User: How does an antibody grip a site where greasy side chains lie among charged residues and exposed loop backbone? The target is a Mur ligase domain-containing protein from Desulfosarcina, possibly just one domain of it.

Target: MYLKKYHIHFVGIGGIGMSGIAELLLNLGYRVSGSDVKASDITVNLARLGGIIHIGHRAEQIVDADVVVVSSAIDRQNPEVSAARQAAIPVIPRAEM

Starting antibody Fv: VH: QVQLVQSGAEVKKPGSSVKVSCKASGGTFSNIIISWVRQAPGQGLEWMGWINASDGATNYAQKFQGRVIITADESSNTAYMELNSLKSEDTAVYYCAKYSIDFGRSGSGQIVWFLDIWGQGTMVTVSS VL: DIVLTQTPLSLPVSLGDQASISCRSSQSRLYSNANNNLHWYLQKPGQSPKLLIYKVSNRASGVPDRFSGSGSGTDFTLKISRVEAEDLGVYFCSQVGRNLPTTFGAGTKLELK

A model of the two together, with the target as the first chain:
């Protein structure tokens, strides 16, 4: 029987606070995905660790997420946040982590 | 440290509606997820649904779908639970509670959710 | 659709006794890196439920070490090594599922003989 990895999706994953948490979760064996408006050394490193990184914000990026983590800078009309809301996927701030 | 303070007790007639408020104070309010749980006299705890207080996203328990409306006013940090078409079996204490998440700092490396902070409860009595 | 079955439903004790409360979950492990999402609450008379133990075995802040939790898979246990008067009340186990539906056991009333 296939067991699912718990999936955390970060909106704005390349931020220093967000990326630190994402790296910790990757090292603990969680499935991590995230988005950012631009690539950086941070997002490259996260991809190297096995993170699924997207450049740009698109609704389909939250596929199969169990939780969506946002920074305070993320617009309420962000397509990932809107998709999470429609799918009843919990959206929490980084500070809650 | 978030605190949850609920509105006062209510006495209602069958067929009417009740709207209970839950005000969050202290700590960060962005994307706080508030659950509503009820407890009939002498009975256990029954989950009704949750709301993300900042964007209004909801998830309702199937039993209450169509009868419960959970809303939030971000500007006042207040969530509301409205239960319609009241019956005597809706007599209960209604609690709001906040979900918290643990990312495994407690030694297992697991991510879990739990209701940590609870309001004081609101007694709703439905009598003819 | 998680069902939590608590046993016993009533547990009469004398002060100083050891107490043991069981919770069985209908849900098996769903996540390869998640294992134990079972929590315990105590509701004292006239009060709101309060978190006692989260993630099977982790005591909430301020909870004395006479409380311990254990278990894995579908079978979980709460133990009180020496019951004190302040421990009386109703104990609920709880699980939070994907997208946060929350389930409670029916409760175990810890009461004096």
């Amino acid at each position: 029987m296939y067991l699912k990895k718990y999936h955390i999706h970060f909106v704005g994953i390349g931020g220093i606070g967000m990326s630190g948490i994402a790296e910790l979760l990757l090292n603990l064996g969680y499935r991590v995905s995230g988005s950012d408006v631009k690539a950086s050394d941070i997002t490259v490193n996260l991809a190297r660790l096995g993170g699924i990184i997207h450049i740009g914000h698109r609704a389909e990026q939250i596929v199969d997420a169990d939780v969506v983590v946002v920074s305070s800078a993320i617009d309420r009309q962000n397509p990932e946040v809107s998709a999470a809301r429609q799918a009843a996927i919990p959206v929490i701030p980084r500070a809650e982590m | 440290q978030v605190q949850l303070v609920q509105s006062g007790a209510e006495v209602k007639k069958p067929g009417s509606s009740v709207k209970v408020s839950c005000k969050a104070s202290g700590g960060t309010f962005s994307n706080i997820i508030i659950s509503w749980v009820r407890q009939a006299p002498g009975q256990g705890l029954e989950w009704m649904g949750w709301i993300n207080a900042s964007d209004g996203a909801t998830n309702y328990a199937q039993k209450f779908q169509g009868r419960v409306i959970i809303t939030a006013d971000e500007s006042s940090n207040t969530a509301y639970m409205e239960l319609n078409s009241l019956k005597s079996e809706d007599t209960a204490v209604y609690y709001c509670a906040k979900y918290s998440i643990d990312f495994g700092r407690s030694g297992s490396g697991q991510i879990v959710w739990f209701l940590d902070i609870w309001g004081q409860g609101t007694m709703v009595t439905v009598s003819s | 659709d998680i069902v939590l079955t608590q046993t016993p439903l009533s547990l009469p004790v004398s002060l100083g006794d050891q107490a043991s409360i069981s919770c069985r979950s209908s849900q098996s492990r769903l996540y390869s890196n998640a294992n134990n999402n079972l929590h315990w609450y105590l509701q004292k008379p006239g009060q709101s439920p309060k978190l006692l133990i989260y993630k099977v075995s982790n005591r909430a802040s301020g909870v004395p070490d006479r409380f311990s939790g254990s278990g894995s898979g579908t079978d979980f246990t709460l133990k009180i090594s020496r019951v004190e008067a302040e421990d009386l009340g109703v104990y609920f186990c709880s699980q939070v599922g994907r997208n946060l539906p929350t389930t409670f056991g029916a409760g175990t009333k810890l009461e004096l003989k």

Model: It has to cover the nonpolar surface while finding partners for the polar groups it buries. All structures and binding effects here are computed, not measured. Numbering runs sequentially along each chain. Binder residues are marked heavy or light, and the others belong to the target. Each design is compared with the parent sequence, the best so far.

User: Would I regret ordering light Asn99Gly + Leu100Phe?

Model: Probably; predicted binding gets far worse. In CDR-L3, light Asn99 rests on Ala88 and light Leu100 on Pro90, but the variant has no reliable placement. Glycine's flexibility, phenylalanine's bulk or both could be responsible.

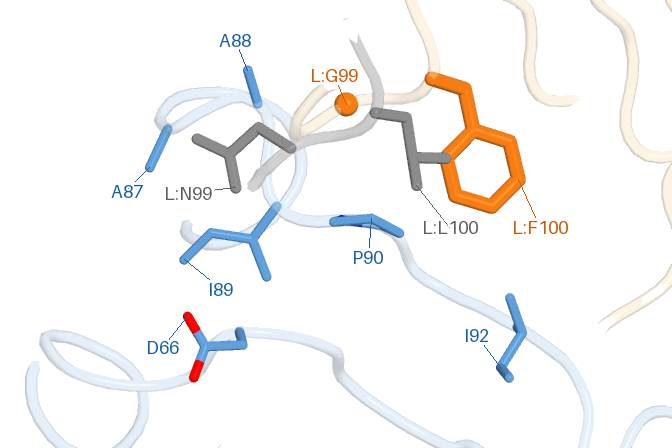
Light Asn99Gly + Leu100Phe near target Ala88 and Pro90, with old side chains gray, new ones orange and target residues blue. The close-ups each come from a single predicted structure, whose polar contacts are dashed; only those that persist from model to model count as bonds in the text.

User: True or false: light Arg98Pro favors binding.

Model: False; it is predicted to disfavor binding strongly. This CDR-L3 arginine forms a salt bridge with Asp66 and hydrogen-bonds to the Asp64 and Ala65 backbone, despite sitting near positive Lys4. Proline can do neither, and no convincing complex emerges.

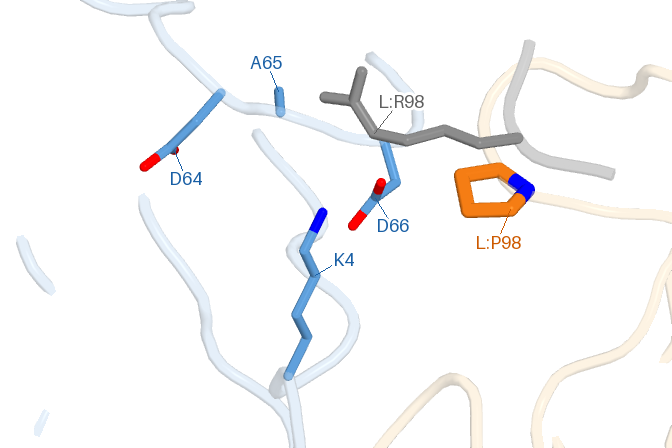
Light Arg98Pro near target Lys4, Asp64, Ala65 and Asp66.

User: With light Arg98Thr, would binding get stronger?

Model: No, it is expected to weaken greatly, again without a dependable binding mode. Threonine spares the backbone proline's constraint but is short and neutral, suggesting that charge and reach toward Asp66 matter.

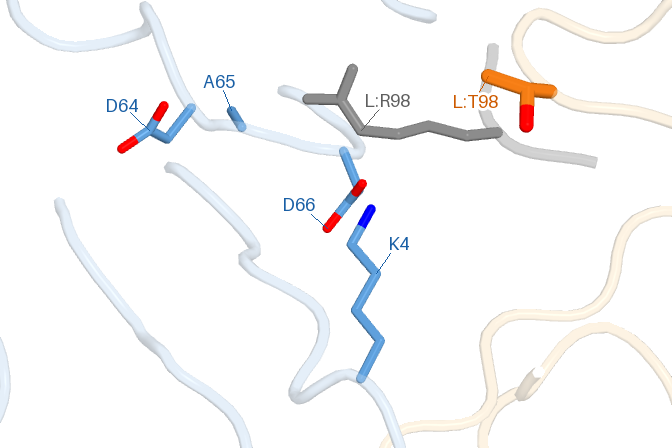
Light Arg98Thr near target Lys4, Asp64, Ala65 and Asp66.

User: Is light Asn99Asp an order I'd regret?

Model: Probably; computed binding is far worse, and the model cannot settle on a complex. Aspartate keeps asparagine's shape but brings a negative charge, which may be costly against Ala88 and near Asp66.

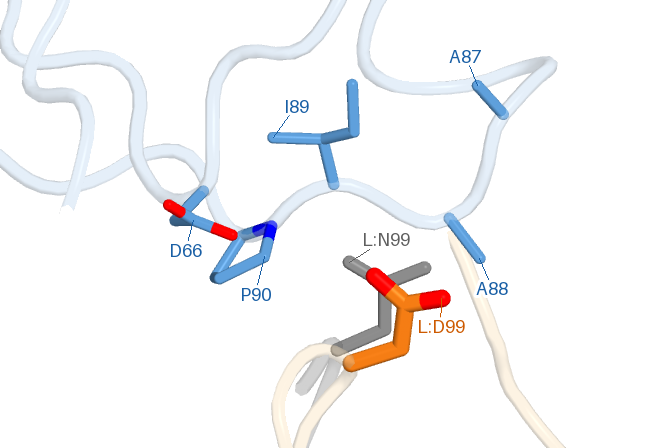
Light Asn99Asp, laid onto the earlier design's pose, near target Asp66 and Ala88.

User: True or false: heavy Gln110Trp + light Leu100Met helps binding.

Model: False; predicted binding falls sharply. Heavy Gln110 in CDR-H3 only grazes Tyr30, while light Leu100 lies against Pro90. The large indole may not fit, or flexible methionine may pack less well, but with no trustworthy structure the cause stays open.

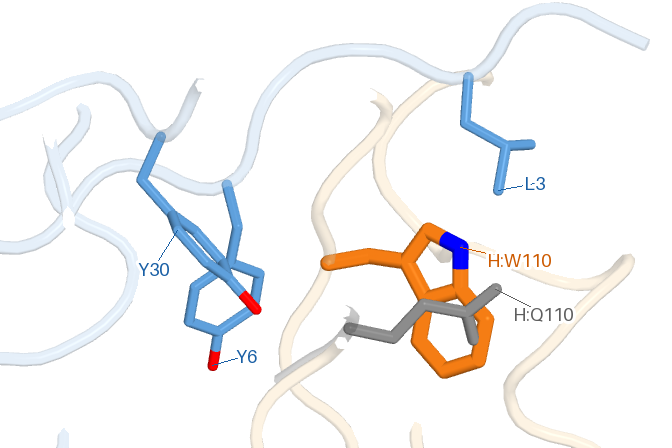
Heavy Gln110Trp near target Leu3, Tyr6 and Tyr30.

User: Would light Tyr31Gln strengthen binding?

Model: No, it is predicted to weaken it. This CDR-L1 tyrosine lies against Lys4, Lys5, Tyr6 and Asp66, and hydrogen-bonds to Asp66. Glutamine makes no lasting contact, and light Leu30 and Ser32 lose their backbone hydrogen bonds to Lys4. The ring probably holds the loop in register.

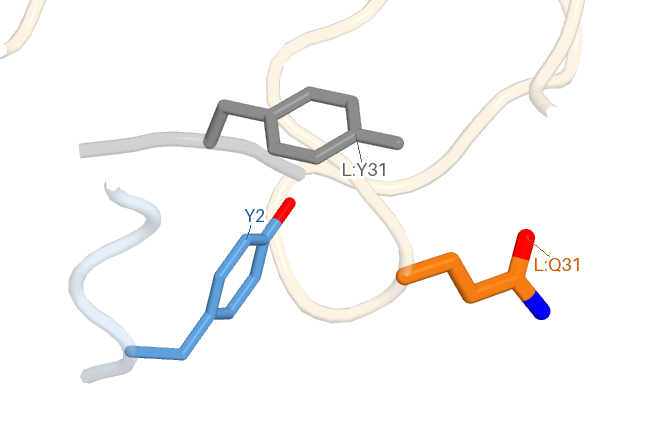
Light Tyr31Gln, with the old binder laid onto the new pose, near target Tyr2.

User: Would I regret heavy Ile32Asp + Arg105Tyr?

Model: No, predicted binding improves, and this becomes the parent sequence. Neither original residue touches the target consistently. Heavy Tyr105 in CDR-H3 now packs against Leu24 and hydrogen-bonds to the Met97 backbone. Heavy Asp32 in CDR-H1 sits near like-charged Glu96, which loses its salt bridge to heavy Lys98. Tyrosine seems the likelier benefit, although the pair leaves that unproven.

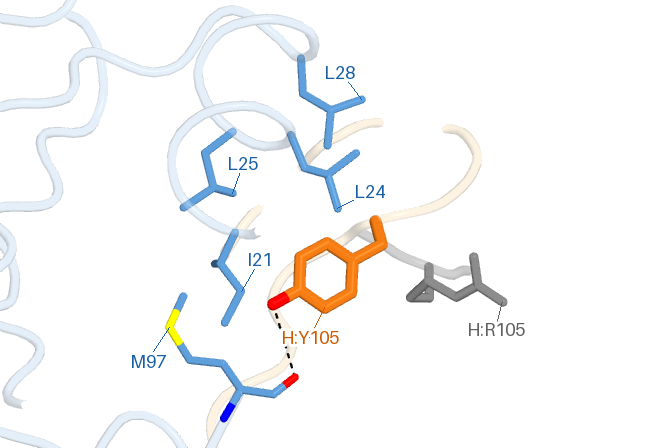
Heavy Arg105Tyr near target Leu24, Leu25 and Met97.

User: True or false: heavy Tyr105Ile + light Arg29Leu favors binding.

Model: False; the computed loss is large, and the complex is uncertain. Isoleucine lacks the ring and hydroxyl that tyrosine offers Leu24 and Met97. Leucine replaces a CDR-L1 arginine that leans on Leu3. Either could do the damage.

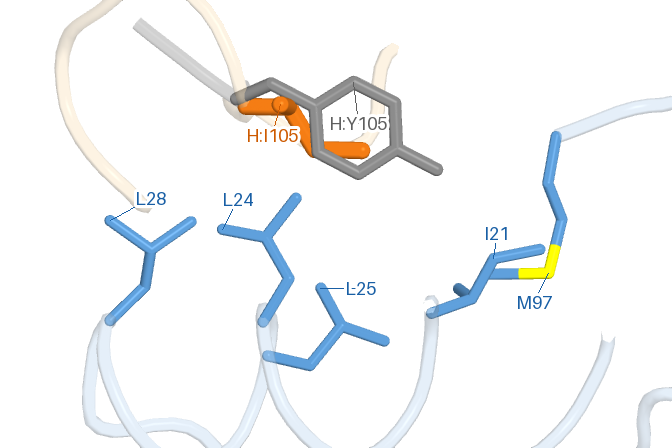
Heavy Tyr105Ile near target Leu24, Leu25 and Met97.

User: If the binder carried heavy Ala53Thr + light Asn99Gly, would it bind more tightly?

Model: No, modelled binding weakens. Heavy position 53 in CDR-H2 has no stable contact either way. In this parent sequence, light Asn99 hydrogen-bonds to the Ala87 backbone and rests on Ala88, whereas glycine merely brushes Ala88 and Pro90. That suggests the missing amide matters, though threonine could act indirectly.

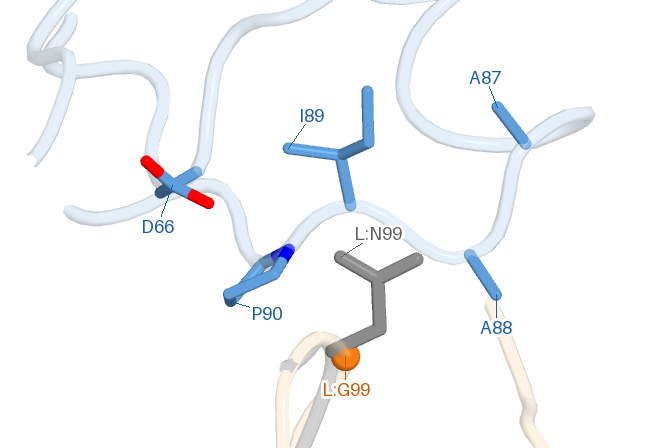
Light Asn99Gly near target Ala87, Ala88 and Pro90.

User: Is light Arg29Ile something I'd regret?

Model: Probably; predicted binding is far worse, with no credible docking. Arginine's contact with Leu3 looks like a job isoleucine could do, so the contacts don't explain this. Length, charge or loop shape may matter.

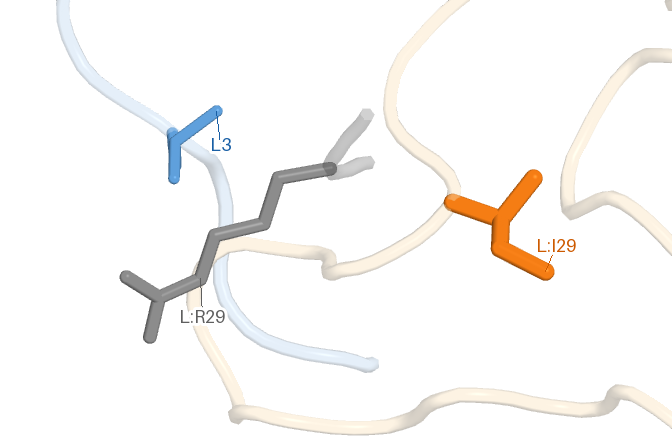
Light Arg29Ile, laid onto the earlier design's pose, near target Leu3.

User: True or false: heavy Tyr105Phe + light Asn33Tyr favors binding.

Model: False; predicted binding is about the same, so the parent sequence stays. Phenylalanine packs against Leu25 instead of Leu24 and gives up the Met97 hydrogen bond. In CDR-L1, light Asn33 touches Lys5 and Tyr30 and bonds to the Tyr6 and Gly29 backbone. Its replacement contacts Tyr6 and takes over the Asp66 hydrogen bond from light Tyr31. Gains and losses may cancel.

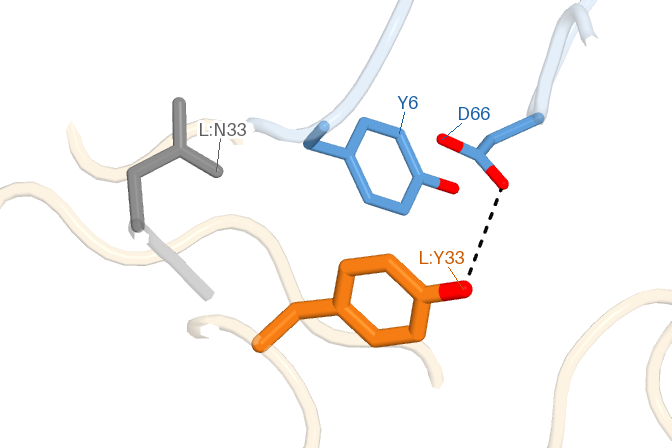
Light Asn33Tyr, with the old binder laid onto the new pose, near target Tyr6 and Asp66.

User: Would binding get stronger with heavy Phe103Leu?

Model: No, it is expected to weaken. This CDR-H3 ring sits against Ile92 and Met97, while leucine only skims Leu25 and Tyr30. Heavy Tyr105 also loses its Met97 hydrogen bond. Leucine is hydrophobic too, but apparently too small for this surface.

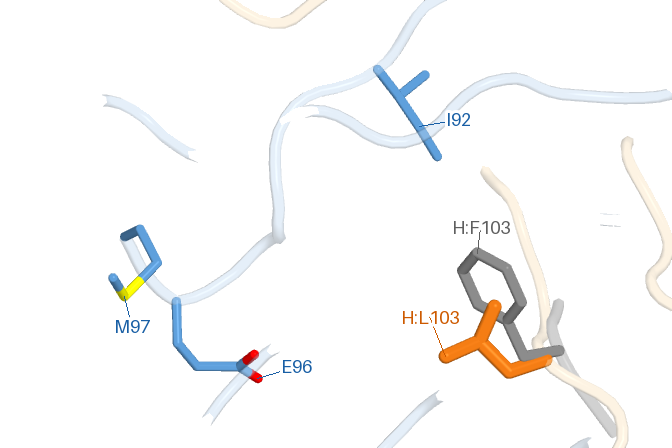
Heavy Phe103Leu near target Ile92, Glu96 and Met97.

User: Would I regret ordering light Arg98Lys?

Model: No, computed binding improves, making this the parent sequence. Lysine keeps the Asp66 salt bridge and Ala65 backbone bond, drops the Asp64 bond, and no longer crowds Lys4. Unlike proline or threonine, it preserves charge and reach, probably with less repulsion. Elsewhere, heavy Phe103 gains Ile8 and Val67, though heavy Glu74 loses its salt bridge to Arg76.

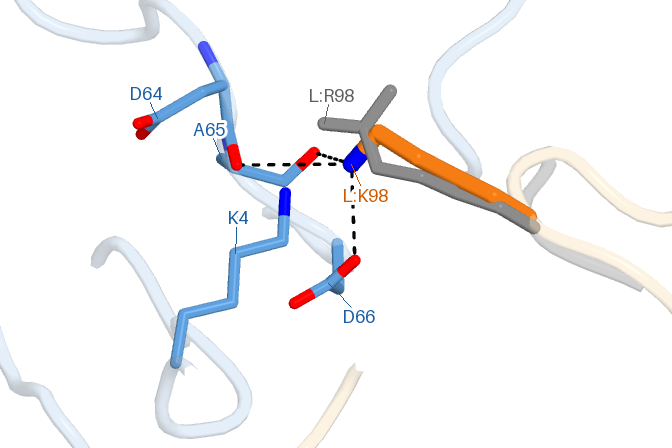
Light Arg98Lys near target Lys4, Asp64, Ala65 and Asp66.

User: True or false: light Asn99Leu helps binding.

Model: False; it is predicted to hurt badly, leaving no reliable complex. Asparagine here touches Ala88 and Ile89 and hydrogen-bonds to the Ala87 backbone. Leucine, like aspartate and glycine, has no side-chain donor, which may explain why designs carrying any of them suffer.

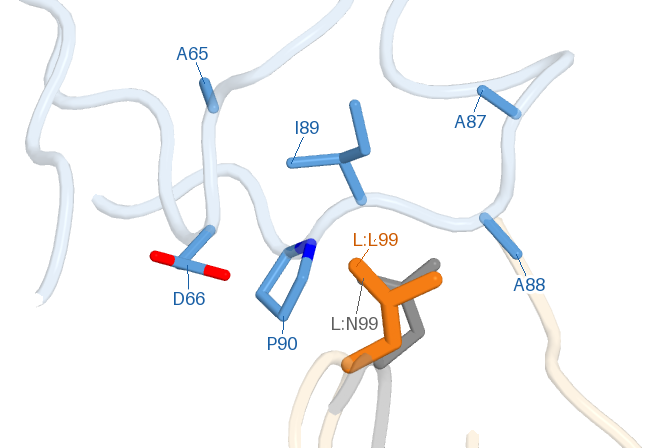
Light Asn99Leu near target Ala87, Ala88 and Ile89.

User: If the binder carried light Asn33Thr, would binding strengthen?

Model: Yes, it is predicted to, and the mutation is kept. By now light Asn33 just packs against Tyr6, and threonine makes even less contact. The heavy Glu74 salt bridge to Arg76 returns, but far from this loop, so the local contacts don't explain the gain.

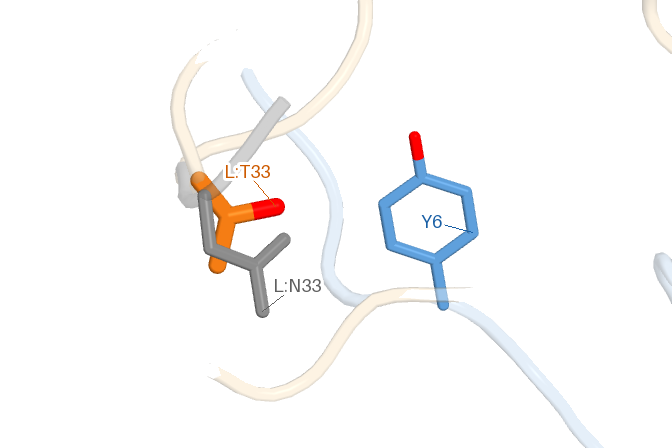
Light Asn33Thr near target Tyr6.

User: Which design comes out best?

Model: The one carrying heavy Ile32Asp + Arg105Tyr and light Asn33Thr + Arg98Lys. Its predicted binding is far better than the starting antibody's, and its interface is modelled with confidence.

Final sequence: VH: QVQLVQSGAEVKKPGSSVKVSCKASGGTFSNDIISWVRQAPGQGLEWMGWINASDGATNYAQKFQGRVIITADESSNTAYMELNSLKSEDTAVYYCAKYSIDFGYSGSGQIVWFLDIWGQGTMVTVSS VL: DIVLTQTPLSLPVSLGDQASISCRSSQSRLYSTANNNLHWYLQKPGQSPKLLIYKVSNRASGVPDRFSGSGSGTDFTLKISRVEAEDLGVYFCSQVGKNLPTTFGAGTKLELK

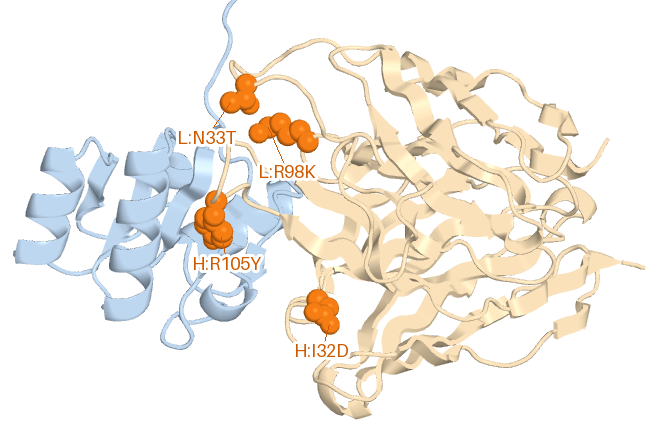
The whole final complex, with the target pale blue, the binder pale orange and side chains that differ from the start as orange spheres.

User: What does this target want from a binder?

Model: On the nonpolar side, the predictions favor aromatic rings in CDR-H3: phenylalanine at heavy 103 against Ile8, Val67, Ile92 and Met97, and probably tyrosine at heavy 105 against Leu24 and Leu25, although that position only ever changes alongside another.

On the polar side, they favor tyrosine at light 31 and a long positive side chain at light 98, preferably lysine, both engaging Asp66. Light 99 prefers its neutral amide beside Ala88, light 29 its arginine beside Leu3, and light 33 threonine over asparagine. Light Leu100 is safest left on Pro90, though the evidence comes only from paired mutations.

The predictions argue against shrinking the rings at heavy 103 or light 31, removing the charge at light 98, and putting an acid at light 99. They also warn against going aliphatic at light 29 or 99 just because the neighboring target residue is hydrophobic.